The target is a ClpS core domain-containing adaptor protein from Bacteroidota, possibly a single domain of it.

Target sequence: MSKLILFNDDVNTFDHVIESLIEVCGHTEEQAEQCALVAHLKGKCTVKSGSKDDLLPRMKSLHDRMLNSIISS

Starting antibody Fv, with heavy chain (HC) and light chain (LC) each numbered sequentially: VH: QVQLQESGGGLVQPRGSLKLSCAASGFKFSYRSMNWVRQAPGKGLEWVARIQTKPDNYATYYADSVRDRFTISRDDSQSMLYLQMNNLKTEDTGIYYCVRNFLLNLFDYWGQGTTLTVSS VL: DIQLTQSPSSLAVSAGEKVTMNCKSSQNLDNPLIGSASLAWYRQKPGQSPKLLIYWASNRASGVPDRFTGSGSGTDFTLTISSVQAEDLAVYYCKQGSFPPTFGGGTKLEIK

Structure prediction before any mutation:
């Protein structure tokens, strides 16, 4: 079971992060708002857990949106 | 660039009805829960109602003071929020603000307000 | 419902002075989800709608000057303006994020 982790940056707005998490990770509004804020305040947030095969395309989609993410085991 | 613009306020007699509108732009309206907040003349602020998004089946919540008289609704295709107000009372008089929700009921963006006066 | 009591109800100060205003909650507002209290401060300038200044007790909203500082936890919260400026003439409201959300009665700040 791997984790997709989003990192804070100083460039992207909360709205961009929230909208991206909803579209890419299937978050509810509340999940996306929580993760955006946790990433902002704590530096990072786990945004989805699953198989590496499921997480790889999501990580790429976040990267295409200029959002910094990694997959961690 | 988030913008919220209310309209539809006016003078109404007690027990009358009025529908307020709020046009939203600058964000993905369909992704965000929305609220109405009101302010009686020269007084403080009172939360009135919230409507959630389509994945939450557009769940609605109301302050006790307006329950069963007011109905919050939204049209995501037009980015519009509404408040249908029925059986109006003089204590409903005030400025009504369209407000965007954030986690833990934080109200991050407010419109300019529209004024309702309930007077005989 | 959670009641918020603000003090003082009004005050007048000269430009450049430090201002402190208080908000007291009838219940503990600490929230483990955010590691802070679900308490916000709003500023309402004359003839304008409220604007978010401080969220979750101490975090400044985007574009809010450094002279605005929020602090506190539990039931006792403070908004401080370190050097008041003429544009700070407003009513300041605290607001809590539990359900239903509620506002304090406001503190009116006037500039002499």
């Amino acid at each position: 079971m791997s984790k997709l982790i989003l990192f804070n940056d100083d460039v992207n707005t909360f709205d961009h992060v929230i909208e991206s998490l909803i579209e890419v990770c299937g978050h509810t509004e509340e999940q996306a708002e929580q993760c955006a804020l946790v990433a902002h305040l704590k530096g990072k947030c786990t945004v989805k857990s699953g198989s590496k095969d499921d997480l790889l395309p999501r990580m790429k989609s976040l990267h295409d949106r200029m959002l910094n993410s990694i997959i961690s085991s | 660039q988030v913008q919220l613009q209310e309209s539809g306020g006016g003078l109404v007699q007690p027990r009358g009805s009025l529908k307020l509108s709020c046009a939203a732009s600058g964000f993905k309206f369909s992704y965000r829960s929305m609220n109405w907040v009101r302010q009686a003349p020269g007084k403080g602020l009172e939360w009135v109602a919230r409507i959630q998004t389509k994945p939450d089946n557009y769940a609605t919540y109301y302050a006790d003071s307006v329950r069963d008289r007011f109905t919050i609704s939204r049209d995501d295709s037009q980015s519009m929020l509404y408040l249908q107000m029925n059986n109006l009372k003089t204590e409903d008089t005030g400025i009504y603000y369209c407000v965007r929700n954030f986690l833990l009921n934080l109200f991050d963006y407010w419109g300019q307000g529209t004024t309702l006066t309930v007077s005989s | 419902d959670i009641q918020l009591t603000q003090s003082p109800s009004s005050l007048a100060v000269s430009a450049g002075e430090k201002v402190t205003m208080n908000c007291k909650s009838s219940q503990n507002l600490d929230n483990p989800l955010i590691g802070s209290a679900s308490l916000a401060w709003y500023r309402q300038k004359p003839g304008q709608s409220p604007k978010l200044l401080i969220y979750w007790a101490s975090n400044r909203a985007s574009g809010v000057p450094d002279r605005f500082t929020g602090s506190g936890s539990g039931t006792d919260f403070t908004l401080t303006i370190s050097s008041v400026q003429a544009e700070d003439l407003a009513v300041y409201y605290c607001k809590q994020g539990s359900f239903p959300p509620t506002f304090g009665g406001g503190t009116k700040l006037e500039i002499k």

All structures and outcomes are computed rather than measured, and changes in binding reflect how a structure prediction model rates each variant's interface.

## Step 1: HC 56 and 106

With HC Asp56 to Arg and HC Leu106 to Ser, the design ranks higher and becomes the current lead. In CDR-H2, Asp56 sits close to the like charge of target Glu30, whereas Arg forms a salt bridge with it. Position 106, in CDR-H3, makes no steady contact either way, so the charge reversal is the likelier cause. HC Gln52 also gains a hydrogen bond to target Glu30, and HC Asn101 to Glu29 and Glu33. Meanwhile, HC Lys28 loses its backbone bond to target Glu19, and HC Phe102 leaves Ile18 and Glu33.

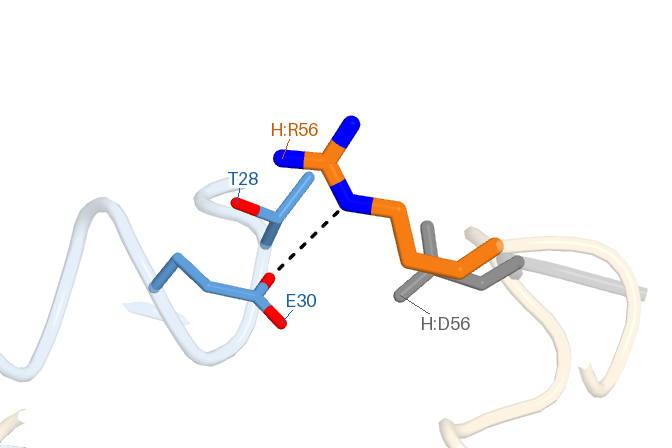
HC Asp56 to Arg beside target Thr28 and Glu30, with the old side chain gray, the new one orange and target residues blue. Only one of the repeated predictions is pictured each time, with dashes for its possible hydrogen bonds; the discussion ignores those that don't recur across predictions.

## Step 2: HC 103 and 104

HC Leu103 to His and HC Leu104 to Tyr rank far lower. In the current lead, these CDR-H3 leucines both hydrogen-bond to target Glu33 through their backbones. Leu103 lies against target Phe14, Glu33 and Leu37, and Leu104 against Glu30, Glu33 and Gln34. The variant cannot be placed reliably, perhaps because rigid, more polar rings fit this helical surface poorly.

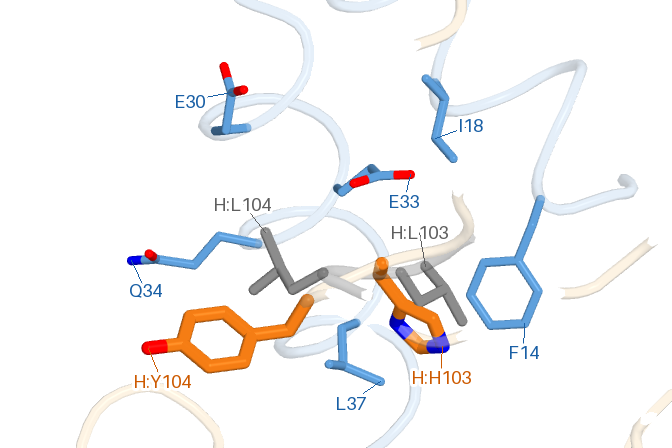
HC Leu103 to His and Leu104 to Tyr, overlaid on the earlier pose near target Phe14, Glu33 and Leu37.

## Step 3: HC 27 and 33

Combining HC Phe27 to Tyr with HC Ser33 to Trp, both in CDR-H1, gives a much lower rank. Phe27 only grazes target Asp15, but Ser33 hydrogen-bonds to target Glu29 through both backbone and hydroxyl. No dependable binding mode emerges, and replacing that small hydroxyl with a bulky indole is the more plausible cause.

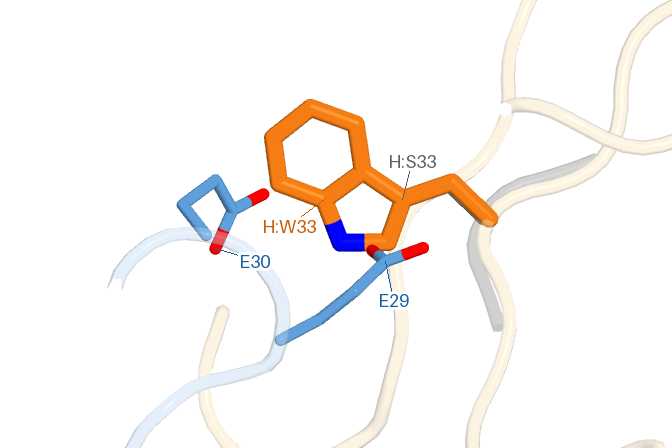
HC Ser33 to Trp, overlaid on the earlier pose beside target Glu29 and Glu30.

## Step 4: HC 32 and 102

The variant with HC Arg32 to Asn and HC Phe102 to Val ranks far lower. Arg32, in CDR-H1, forms salt bridges with target Asp15, Glu29 and Glu33, which a short, neutral amide cannot reproduce. Valine also lacks the ring that Phe102, in CDR-H3, rests on target Phe14. Either loss could explain why the predicted complex becomes uncertain.

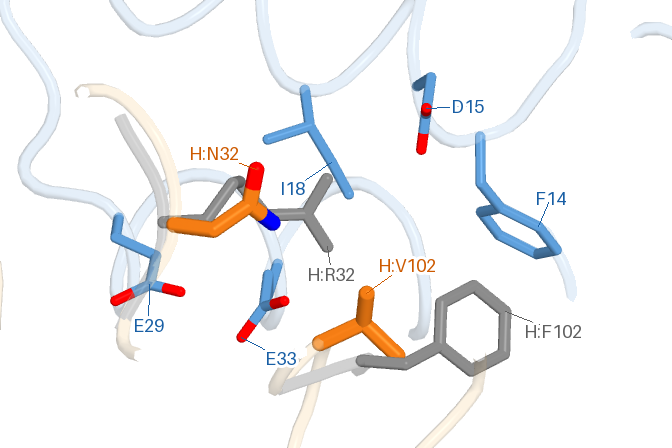
HC Arg32 to Asn and Phe102 to Val, overlaid on the earlier pose near target Phe14, Asp15, Glu29 and Glu33.

## Step 5: HC 101 and 103

HC Asn101 to Arg and HC Leu103 to Asn, in CDR-H3, rank lower. Arg101 replaces hydrogen bonds to target Glu29 and Glu33 with salt bridges to both and to Glu30. Asn103 keeps target Phe14 and the backbone bond to Glu33, but no longer packs against Glu33 or Leu37. HC Leu104 also loses its backbone bond. Added charge pairing apparently does not make up for a poorer fit.

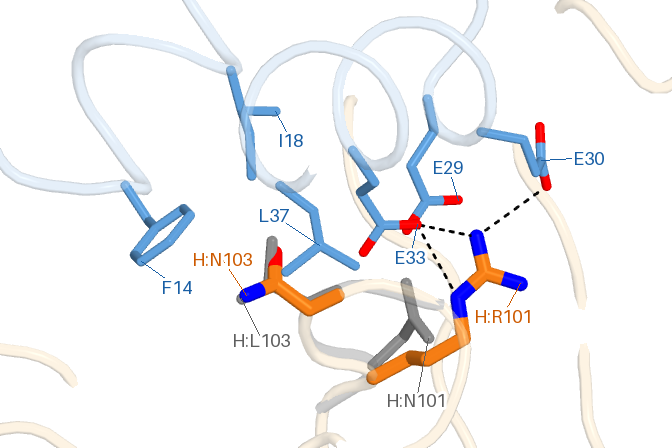
HC Asn101 to Arg and Leu103 to Asn among target Phe14, Glu29, Glu30, Glu33 and Leu37.

## Step 6: HC 102 and 104

The rank falls sharply with HC Phe102 to Ala and HC Leu104 to Tyr. Ala102 gives up target Phe14 and only brushes Glu33, while Tyr104 holds none of the leucine's contacts. HC Gln52 and Asn101 lose their hydrogen bonds too, although HC Lys28 regains its bond to target Glu19. The substitutions seem to loosen CDR-H3 as a whole.

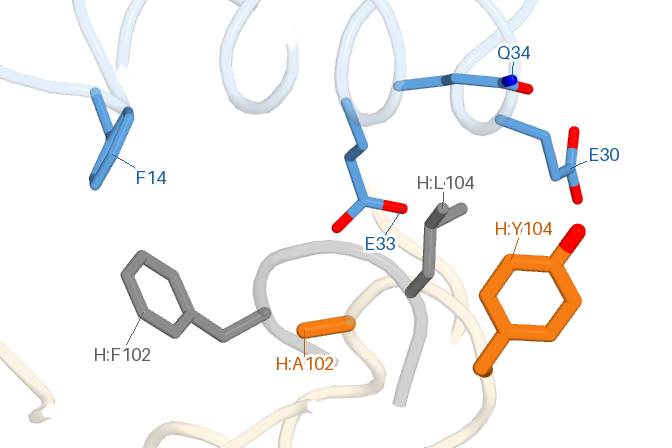
HC Phe102 to Ala and Leu104 to Tyr near target Phe14, Glu30, Glu33 and Gln34.

## Step 7: LC 30 and 97

LC Asp30 to Leu, in CDR-L1, and LC Gly97 to Asn, in CDR-L3, rank higher, making this variant the current lead. Neither position steadily touches the target before or after, so contacts do not explain the gain. Removing a negative charge may suit the acidic target, or the loops may be better supported.

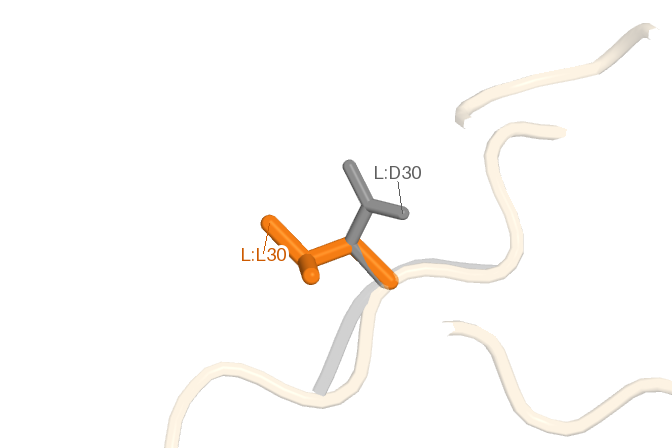
LC Asp30 to Leu, with no target residue close enough to be drawn.

## Step 8: HC 52 and LC 98

After HC Gln52 to Lys and LC Ser98 to Asn, the design ranks about the same, and neither is kept. Lys52 turns a CDR-H2 hydrogen bond to target Glu30 into a salt bridge, and HC Arg56 now packs against that glutamate. Position 98, in CDR-L3, stays out of steady contact. With Arg56 already paired to Glu30, another cation may add little.

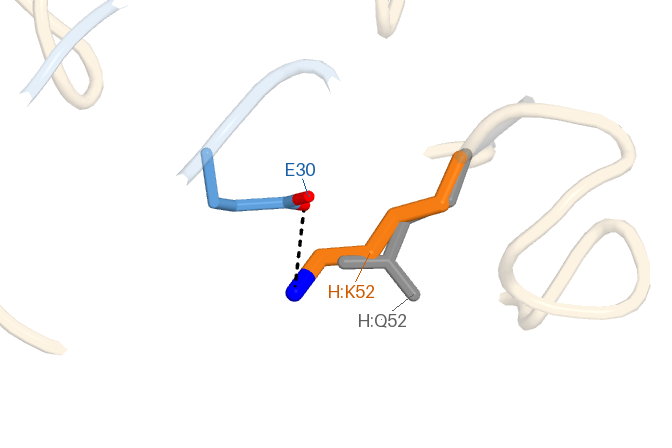
HC Gln52 to Lys beside target Glu30.

## Step 9: HC 31 and 103

HC Tyr31 to Ala with HC Leu103 to Lys ranks far lower. Tyr31, in CDR-H1, spreads over target Glu19, Ile22 and Glu23 and hydrogen-bonds to Glu23. Alanine removes both ring and hydroxyl, while lysine brings a charge to the site by target Phe14 and Leu37. The model finds no convincing placement, and either substitution could be responsible.

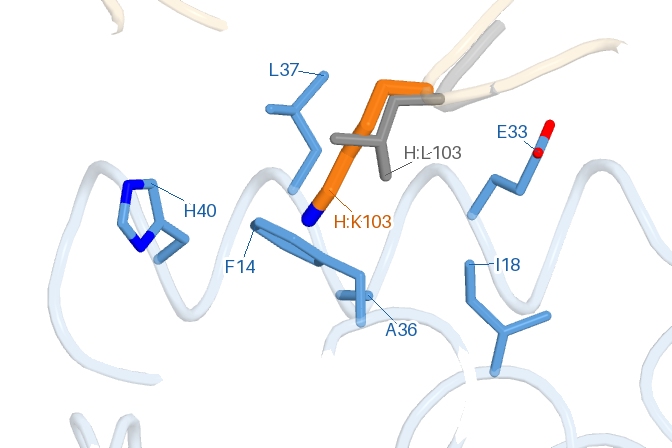
HC Leu103 to Lys, overlaid on the earlier pose near target Phe14, Glu33 and Leu37.

## Step 10: HC 101 and LC 33

A lower rank follows HC Asn101 to Tyr and LC Leu33 to Ser. Tyr101 leans on target Glu29 and Glu33 without the amide's hydrogen bonds, and HC Leu103 stops packing against Glu33. In CDR-L1, serine skims target Gln34, Val38 and Lys42 just as leucine does, which points to position 101 as the likelier cost.

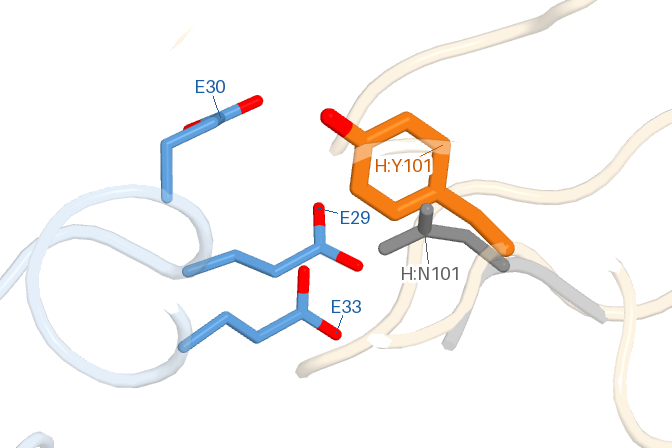
HC Asn101 to Tyr beside target Glu29, Glu30 and Glu33.

## Step 11: LC 34 and 55

LC Ile34 to Thr and LC Tyr55 to Gly together rank far lower. Thr34, in CDR-L1, retains the contact with target Leu37, but glycine removes a framework ring that rests on target Phe14. HC Leu103 also parts from target Leu37, and HC Leu104 from Glu30. This suggests that the light chain both covers the hydrophobic patch and braces CDR-H3.

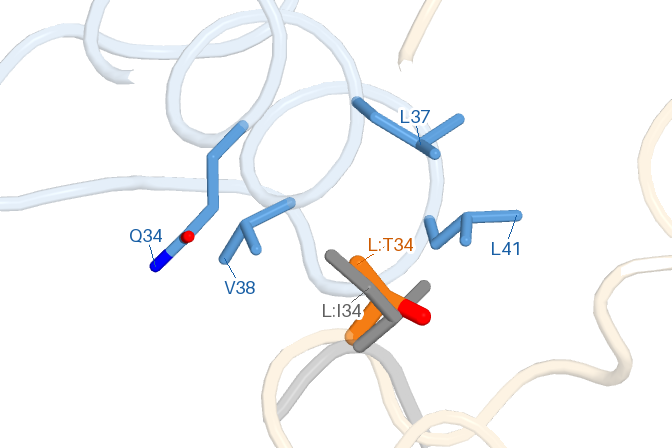
LC Ile34 to Thr near target Gln34, Leu37, Val38 and Leu41.

## Step 12: HC 31 and LC 55

With HC Tyr31 to Arg and LC Tyr55 to Glu, the design ranks much lower. Its binding mode is unresolved. Arginine could in principle pair with target Glu19 or Glu23, but it lacks the ring that covers Ile22. Glutamate is a poor partner for target Phe14 and adds negative charge near an acidic surface.

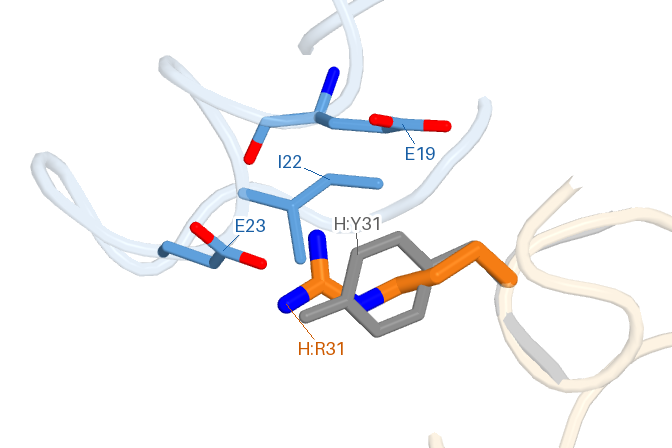
HC Tyr31 to Arg, overlaid on the earlier pose beside target Glu19, Ile22 and Glu23.

## Step 13: HC 33 and 100

HC Ser33 to Asn and HC Arg100 to His rank far lower. Asn33 still hydrogen-bonds to target Glu29 and reaches Glu30, but loses the backbone bond. In CDR-H3, the shorter, mostly neutral His100 trades a salt bridge with target Asp15 for a glancing touch. HC Leu103 also loses packing against target Glu33. Those losses seem to outweigh relief of the like-charge contact between HC Asp108 and target Asp15.

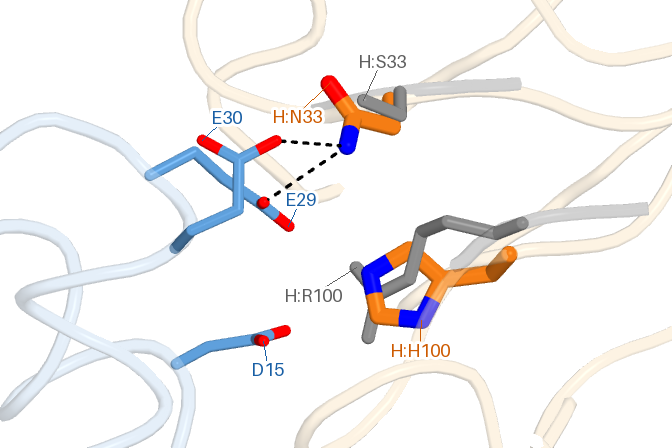
HC Ser33 to Asn and Arg100 to His near target Asp15, Glu29 and Glu30.

## Step 14: HC 101 and 104

Pairing HC Asn101 to His with HC Leu104 to Asn sends the rank far lower. No trustworthy complex is predicted. Histidine may not reproduce the amide's hydrogen bonds to target Glu29 and Glu33, and Asn104 offers less nonpolar surface to lay along Glu30, Glu33 and Gln34.

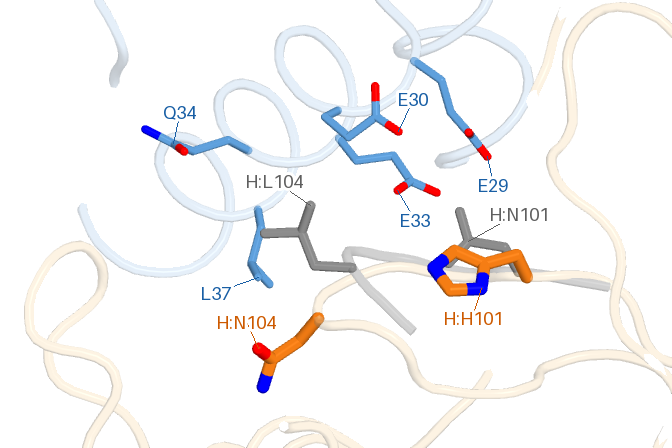
HC Asn101 to His and Leu104 to Asn, overlaid on the earlier pose near target Glu29, Glu30, Glu33 and Gln34.

## Step 15: HC 31 and 56

HC Tyr31 to Glu and HC Arg56 to Tyr rank far below the current lead. Glu31 would face the like charges of target Glu19 and Glu23, while Tyr56 cannot form the salt bridge with target Glu30. Both worsen the charge match, which may be why the variant has no settled placement.

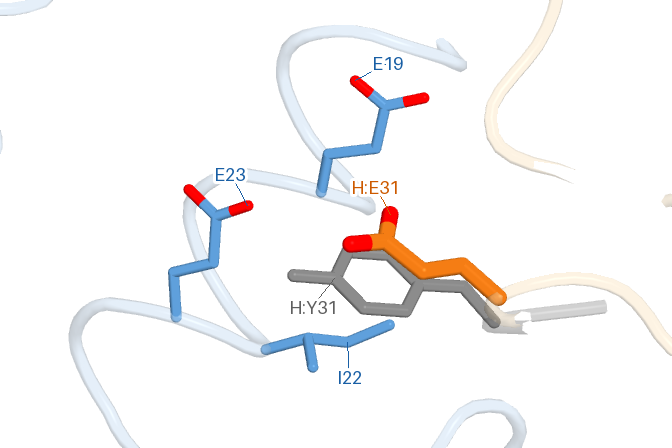
HC Tyr31 to Glu, overlaid on the earlier pose beside target Glu19, Ile22 and Glu23.

## Step 16: LC 31 and 33

LC Asn31 to Asp and LC Leu33 to Ile, in CDR-L1, rank far lower. Ile33 firms up a light touch, packing against target Gln34 and making a backbone hydrogen bond to Lys42. Position 31 has no steady contact in either form. The contacts do not account for the drop, though added negative charge or an altered loop shape might.

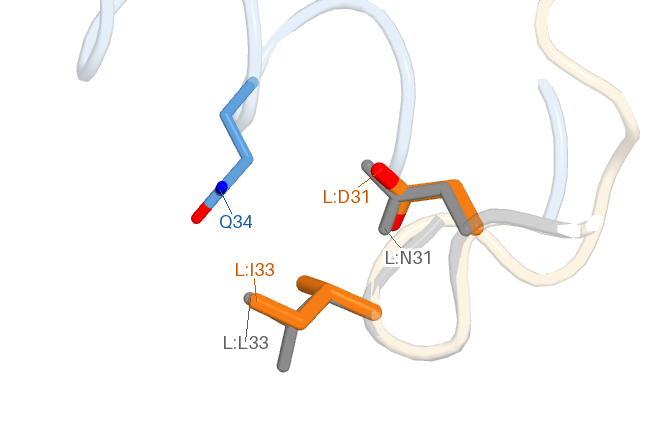
LC Asn31 to Asp and Leu33 to Ile, with target Gln34.

## What the target wants

The best design is the lead from step 7, carrying HC Asp56 to Arg, HC Leu106 to Ser, LC Asp30 to Leu and LC Gly97 to Asn. It ranks far higher than the start, with a confidently predicted interface.

Final sequence: VH: QVQLQESGGGLVQPRGSLKLSCAASGFKFSYRSMNWVRQAPGKGLEWVARIQTKPRNYATYYADSVRDRFTISRDDSQSMLYLQMNNLKTEDTGIYYCVRNFLLNSFDYWGQGTTLTVSS VL: DIQLTQSPSSLAVSAGEKVTMNCKSSQNLLNPLIGSASLAWYRQKPGQSPKLLIYWASNRASGVPDRFTGSGSGTDFTLTISSVQAEDLAVYYCKQNSFPPTFGGGTKLEIK

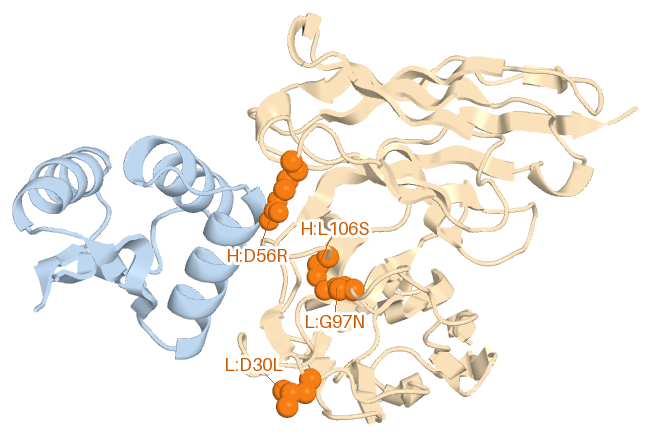
The whole final complex, with the target pale blue, the binder pale orange and side chains that differ from the start as orange spheres.

Because substitutions come in pairs, individual roles remain inferences. Against the target's acidic helices, the predictions favor well-placed cations: HC Lys28 at Glu23, HC Arg32 among Asp15, Glu29 and Glu33, HC Arg56 at Glu30 and HC Arg100 at Asp15. They also favor compact hydrogen-bonding residues, HC Ser33 and Asn101, near target Glu29.

Packing appears equally important. The favored arrangement places HC Tyr31 over target Ile22, the rings of HC Phe102 and LC Tyr55 against Phe14, and LC Ile34 and Trp56 against Leu37. Leucines at HC 103 and 104 fit along the helix while their backbones bond to target Glu33.

The predictions argue against adding acidic residues, removing the contacting aromatic rings, enlarging HC 33 or 101, and putting polar or aromatic side chains at HC 103 and 104. Extra salt bridges bring no reliable gain, so positive charge is best placed where it relieves repulsion and leaves the packing intact.